# Side-chain choices in a minibinder against a DjlA-domain protein

The target is a bacterial co-chaperone DjlA N-terminal domain-containing protein: MLNHILDWARGDARPVADDTTLRRAVAALLMEAARVDDSLDEPESERIQTLLAWRFRLGPFEAAQLGAEAERASDGAVSWHALTHTIREHCDEPARIRIVEMLWDVILADGNIDDLEANLMRRVAALLFVSDADSGAARRRVLARNGATAAANGEPE

The starting design is a 65-residue minibinder: MTEREKREARLMLIALARGAAHYYRLAEEEEDGGDPELAEEFRAKGNDFRRRFAAYYAEIQRRAQ

The predicted pose of the binder on its target:
């Protein structure tokens, strides 16, 4: 089952606090990361909704609604500083590392990143107070999961 | 389902969620100091999109089996 593959996004599996502000900040950050060099496509939107649903224990409608709200917010001016500040205020270090891992999951969905995406990740990790070492480890975990998924589906990667 | 059918389903679900999000945002704005009767109308419209989302999602899940 794919459920165990997404458990990493959930972290401590703590009961969801009533934290709409954190959910919106994380959703906005993921949407903006997905749109760096292209418009968001349907599979990317679905991937973001899946990550949000597992991270925040959302049903399919709530995840889709949160994604739609974030997409609309991303069409306007986005304050990376404000989004990352919100996340720092609501998350301890392990949770911030998991959010960086979610960002890597979105960006690496196609297997390759360009210079713009690499620069974004370096900046966002710094703004979240996540070290280069921890961000690199998160990236490697995503690549390993993508490789394992491709092997299970019979696809060489 | 075919790849075309999967894409069409994703687009429909996205459109329904966008409709809900749009009206729920308008409802929140009216609740914050506007017209509570208009807020209720907007929330009802958002709920209609939510119901349509749920019905379509269930249909797609059934087809995927």
């Amino acid at each position: 089952m794919l459920n165990h593959i997404l458990d990493w996004a959930r972290g401590d599996a703590r009961p969801v606090a009533d934290d709409t502000t954190l959910r919106r900040a994380v959703a906005a950050l993921l949407m903006e990361a997905a749109r760096v060099d292209d418009s968001l496509d349907e599979p990317e939107s679905e991937r973001i909704q899946t990550l949000l649903a597992w991270r925040f224990r959302l049903g399919p409608f709530e995840a889709a609604q949160l994604g739609a709200e974030a997409e609309r917010a991303s069409d306007g001016a986005v304050s990376w500083h404000a989004l990352t500040h919100t996340i720092r205020e609501h998350c301890d270090e392990p949770a911030r590392i998991r959010i960086v891992e979610m960002l890597w999951d979105v960006i690496l969905a196609d297997g390759n990143i360009d210079d713009l995406e690499a620069n974004l990740m370096r900046r966002v990790a710094a703004l979240l107070f996540v070290s280069d070492a921890d961000s690199g480890a998160a990236r490697r975990r995503v690549l390993a999961r993508n490789g394992a998924t491709a092997a299970a589906n019979g696809e060489p990667e | 389902m075919t790849e075309r059918e999967k894409r069409e389903a994703r687009l429909m679900l996205i459109a329904l969620a966008r409709g809900a999000a749009h009206y729920y945002r308008l409802a929140e704005e009216e609740e914050d100091g506007g017209d509570p009767e208009l807020a209720e109308e907007f929330r009802a419209k958002g709920n209609d999109f939510r119901r349509r989302f749920a019905a379509y999602y269930a249909e797609i899940q059934r087809r995927a089996q």

The site is a helical surface with a nonpolar patch, formed by target Pro60, Phe61 and Ala64, and charged residues including Arg24, Glu42, Glu46, Glu71 and Arg72. The binder lays helix 1 across both kinds of surface, while helix 2 meets the region around the patch.

All structures and binding changes here are computed from predicted interfaces, not measured. Each variant carries one mutation and is compared with the parent, meaning the best design so far.

## Variant 1: position 20

The outcome of leucine in place of Ala20 is a large predicted loss of binding. In the parent, this helix 1 alanine rests against target Phe61; with leucine, the binder cannot be placed reliably on the target. Both side chains are nonpolar, so the likely problem is size, with room for a methyl group and little more. Ala20 stays.

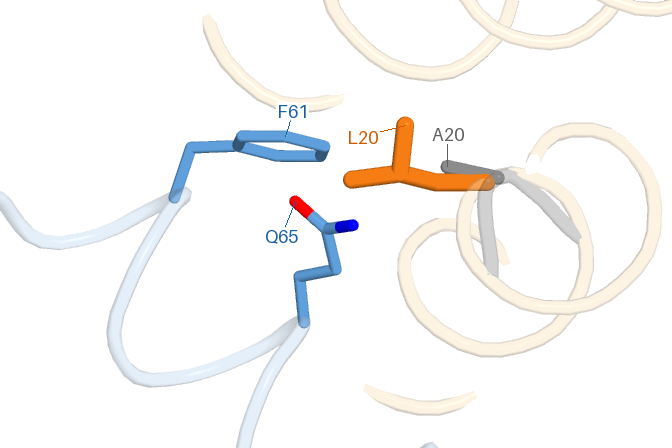
Leucine (orange) in place of Ala20 (gray), overlaid on the earlier pose, with target Phe61 and Gln65 (blue). Throughout, dashed lines are the polar contacts of just the one model drawn; only those that persist from model to model count as bonds in the text.

## Variant 2: position 53

With tyrosine in place of Phe53, the computed binding outlook is strongly negative. Phe53 reaches from helix 2 to cover target Pro60, Phe61 and Ala64, and the variant has no well-defined binding mode. Tyrosine adds only a hydroxyl, but burying that polar group against a nonpolar patch may cost both space and hydration. The parent is unchanged.

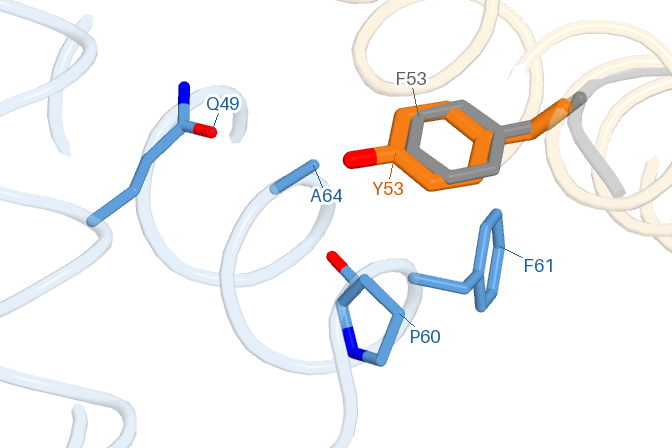
Tyrosine in place of Phe53, overlaid on the earlier pose, with target Gln49, Pro60, Phe61 and Ala64.

## Variant 3: position 57

Alanine in place of Tyr57 is predicted to make a far worse binder. The tyrosine, one turn along helix 2 from Phe53, lies against target Pro60, and aromatic rings generally pair well with proline. No convincing complex emerges with alanine, presumably because a methyl cannot supply that surface. Tyr57 is kept.

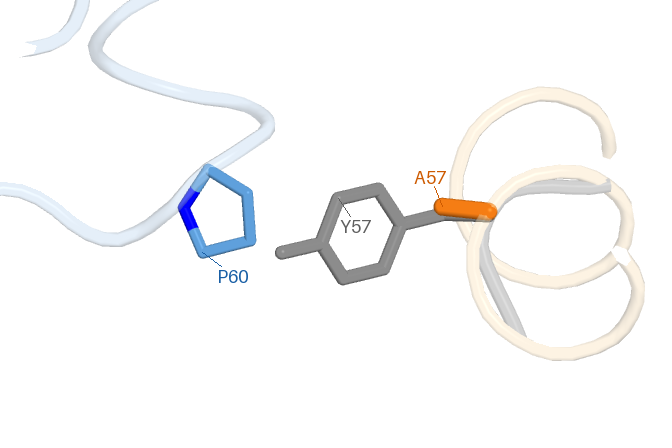
Alanine in place of Tyr57, overlaid on the earlier pose, with target Pro60.

## Variant 4: position 50

The result of isoleucine in place of Arg50 is a modelled loss of binding. From helix 2, arginine leans on target Phe61 and forms a salt bridge with Glu62. The variant's placement is uncertain, but a shorter, branched, uncharged side chain may be a poor substitute where an aromatic ring adjoins an acid. The mutation is dropped.

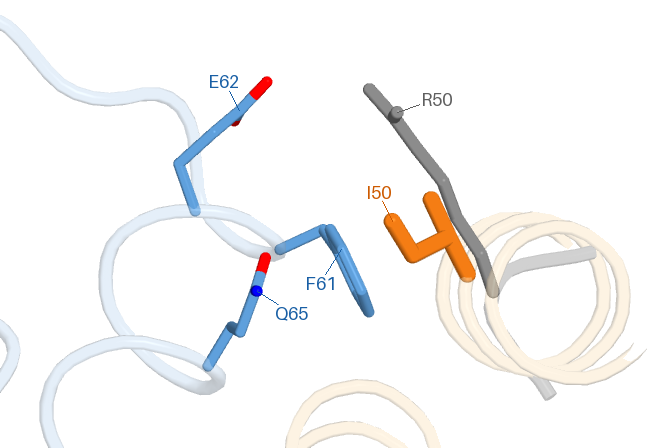
Isoleucine in place of Arg50, overlaid on the earlier pose, with target Phe61, Glu62 and Gln65.

## Variant 5: position 10

For proline in place of Arg10, the predicted effect on binding is sharply negative. Arg10 lies along target Glu42 and Glu46, pairing its charge with the latter. Proline removes that charge and also lacks the backbone amide hydrogen that helix 1 would use here. Either could explain why the variant finds no dependable fit, and Arg10 remains.

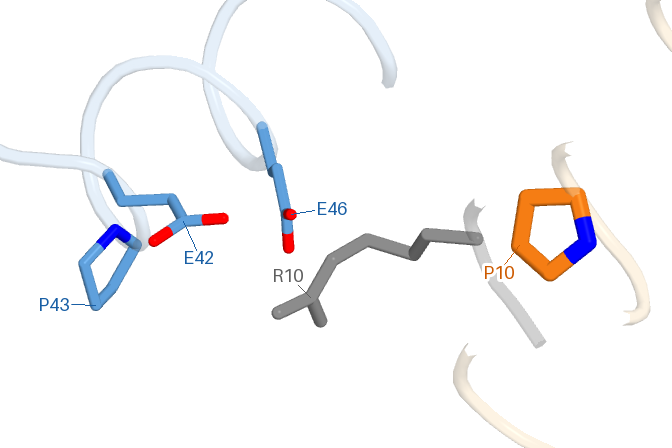
Proline in place of Arg10, with target Glu42, Pro43 and Glu46.

## Variant 6: position 24

Glutamate in place of Tyr24 is expected to give a much weaker binder. This helix 1 tyrosine sits against target Phe61 and Gln65, and with glutamate the complex is poorly defined. Trading a broad ring for a carboxylate probably sacrifices packing while bringing negative charge to an already acidic surface. The parent stands.

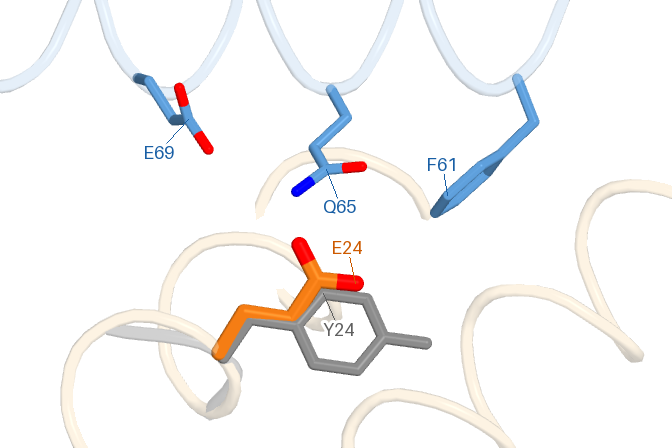
Glutamate in place of Tyr24, overlaid on the earlier pose, with target Phe61, Gln65 and Glu69.

## Variant 7: position 24

The outcome of histidine in place of Tyr24 is a computed loss of binding. Histidine retains an aromatic ring, but a smaller, more polar one that may not span target Phe61 and Gln65 as tyrosine does. Its position on the target is too uncertain to confirm this. Tyrosine stays.

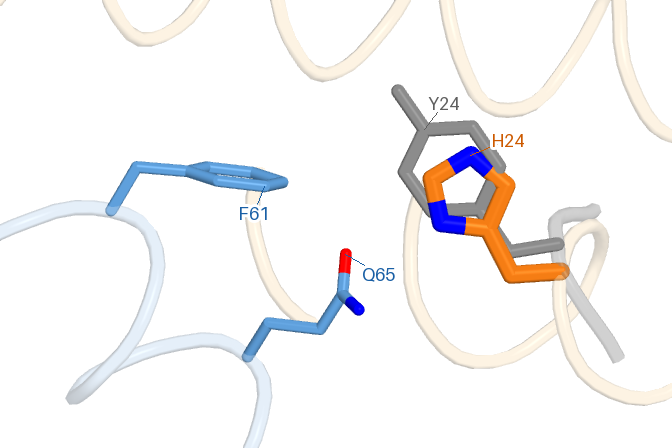
Histidine in place of Tyr24, with target Phe61 and Gln65.

## Variant 8: position 25

With leucine in place of Arg25, the predicted binding outlook is positive. The arginine on helix 1 presses against target Arg72, putting two positive charges together. Leucine still touches Arg72 and adds contact with target Glu69, so the gain plausibly comes from keeping the packing while removing the repulsion. Binder Glu28 now also lies near Glu69, a possible electrostatic cost. This variant becomes the parent.

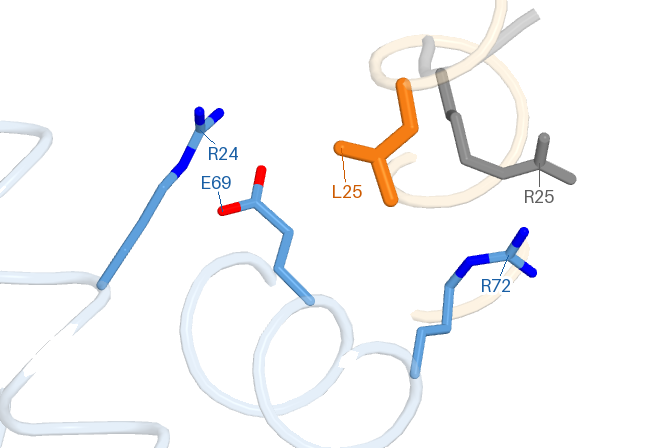
Leucine in place of Arg25, with target Arg24, Glu69 and Arg72.

## Variant 9: position 17

Phenylalanine in place of Ala17 is modelled as a far poorer binder. Ala17, on helix 1, meets target Ala64, and contact between two alanines implies that the helices approach closely. A phenyl ring would probably wedge them apart, consistent with the lack of a credible docked arrangement. Ala17 is retained.

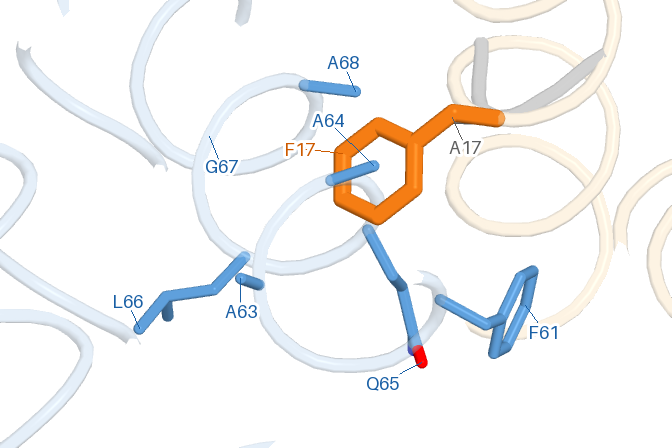
Phenylalanine in place of Ala17, overlaid on the earlier pose, with target Phe61 and Ala63 through Ala68.

## Variant 10: position 22

Tryptophan in place of His22 brings a large predicted loss of binding. This helix 1 histidine only grazes target Arg72, yet the tryptophan variant cannot be positioned with any certainty. The bulky indole may be hard to accommodate, but the contacts do not explain so large an effect. His22 stays.

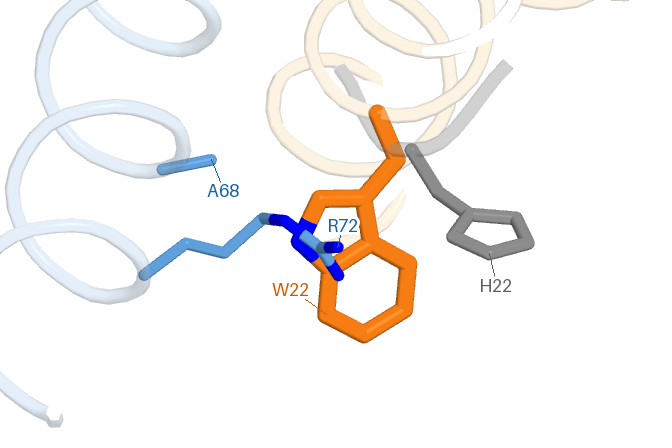
Tryptophan in place of His22, overlaid on the earlier pose, with target Ala68 and Arg72.

## Variant 11: position 24

For phenylalanine in place of Tyr24, the modelled binding outlook is strongly negative. The ring that meets target Phe61 and Gln65 is preserved and only the hydroxyl goes, yet no reliable complex results. The hydroxyl therefore seems to matter, although no hydrogen bond is evident to explain it. A preference for a ring with a polar group would fit all three replacements, including histidine's milder loss. Tyr24 is kept.

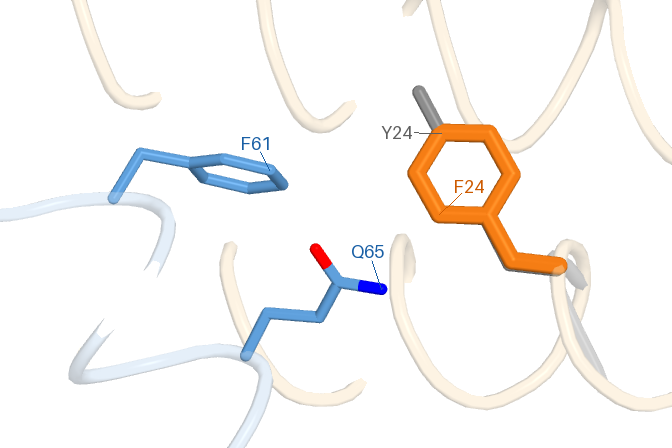
Phenylalanine in place of Tyr24, overlaid on the earlier pose, with target Phe61 and Gln65.

## Variant 12: position 50

Lysine in place of Arg50 is predicted to make a better binder. It maintains the contact with target Phe61 but gives up the salt bridge to Glu62, so that pairing appears dispensable. Taken with the isoleucine result, this suggests that a long, flexible, positive side chain suits the position, though the contacts do not show why lysine beats arginine. Lys50 joins Leu25 in the parent.

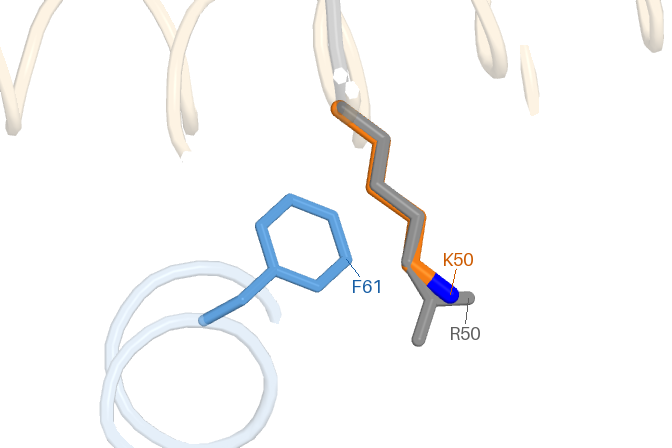
Lysine in place of Arg50, with target Phe61 and the earlier binder overlaid on the variant's pose.

## Variant 13: position 14

The outcome of phenylalanine in place of Ile14 is a computed gain in binding. Isoleucine contacts target Glu42, whereas the ring reaches from helix 1 to target Gln49, Gly67, Ala68 and Glu71. Small glycine and alanine residues probably leave a shallow hollow that a flat ring can fill. Binder Arg10 also gains a salt bridge to target Glu42, which may contribute. Phe14 is carried forward.

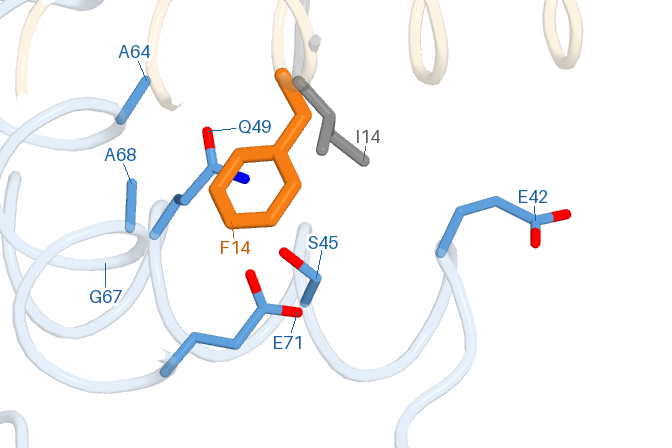
Phenylalanine in place of Ile14, with target residues including Glu42, Gln49, Gly67, Ala68 and Glu71.

## Variant 14: position 25

With phenylalanine in place of Leu25, the expected effect on binding is negative. In the current parent, leucine nestles against target Ile5 and Glu69. The ring lies against target Arg72 instead, and binder Tyr24 loses its contact with target Phe61. Binder Glu28 is no longer close to Glu69, but that relief apparently does not repay the disturbed packing. Leu25 remains.

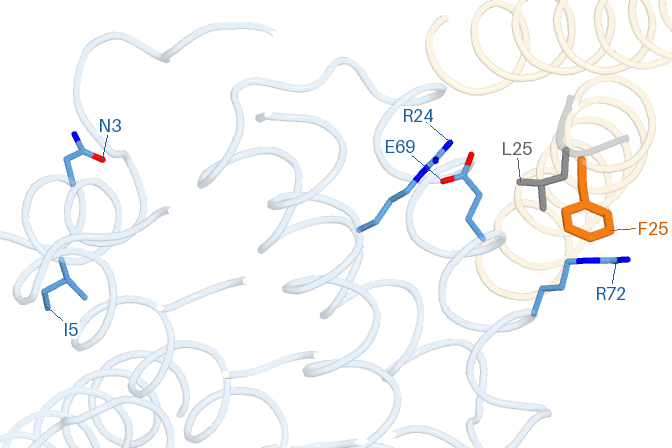
Phenylalanine in place of Leu25, with target Asn3, Ile5, Arg24, Glu69 and Arg72.

## Variant 15: position 28

Aspartate in place of Glu28 is computed to give a weaker binder. Glu28, late in helix 1, forms a salt bridge with target Arg24 despite the nearby Glu69. Aspartate holds no steady contact with the target, and binder Leu25 also loses touch with target Ile5 and Glu69. The charge is the same, so the missing methylene probably leaves the carboxylate short of its partner. Glu28 stays.

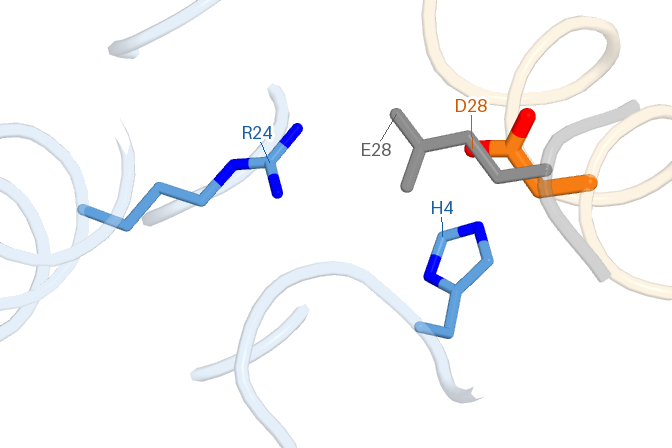
Aspartate in place of Glu28, with target His4 and Arg24.

## Variant 16: position 53

The result of glutamate in place of Phe53 is a large predicted loss of binding. The ring covering target Pro60, Phe61 and Ala64 gives way to a charged group, and no clear binding mode survives. As with tyrosine, the likely reading is that this spot tolerates polarity poorly. The parent keeps Phe53.

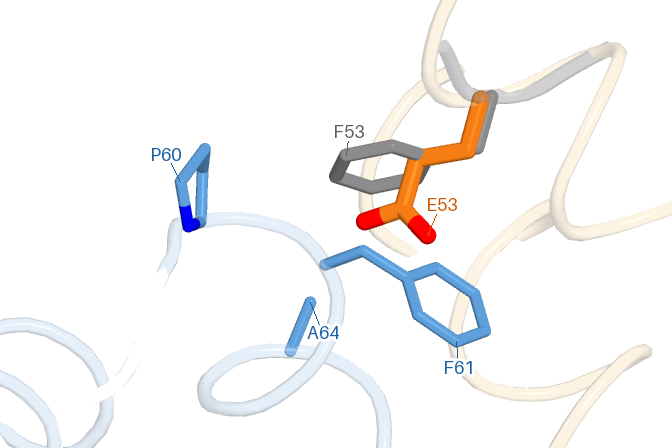
Glutamate in place of Phe53, overlaid on the earlier pose, with target Pro60, Phe61 and Ala64.

## What the target wants from a binder

The best design is variant 13, which combines Phe14, Leu25 and Lys50: MTEREKREARLMLFALARGAAHYYLLAEEEEDGGDPELAEEFRAKGNDFKRRFAAYYAEIQRRAQ

Its interface is modelled with confidence, and it is predicted to bind far better than the start.

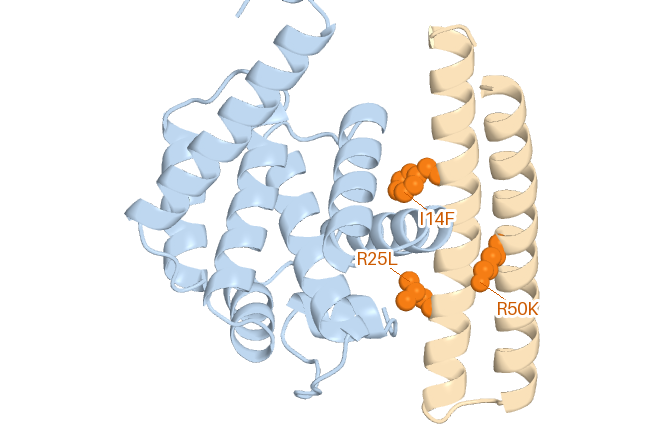
The whole final complex, with the target pale blue, the binder pale orange, and binder Phe14, Leu25 and Lys50 as orange spheres.

Around target Pro60, Phe61 and Ala64, the predictions favor small residues at binder positions 17 and 20, accompanied by aromatics: phenylalanine at 53 and tyrosine at 24 and 57. They prefer lysine at 50 beside target Phe61, phenylalanine at 14 over target Gly67 and Ala68, and a neutral, medium-sized leucine at 25.

Complementary charges complete the modelled interface. Binder Arg10 pairs with target Glu42 and Glu46, and binder Glu28 has the length to reach target Arg24. Binder Leu11, Arg18 and Asp32 respectively touch target Glu42, form a salt bridge with Glu71 and hydrogen-bond to His4, though no variant tests them.

The predictions argue against bulk at 17, 20 and 22, added polarity at 53, proline at 10, isoleucine at 50, and arginine or phenylalanine at 25. They also disfavor trimming the side chains at 24, 28 and 57, where even a hydroxyl at 24 or a methylene at 28 appears to count.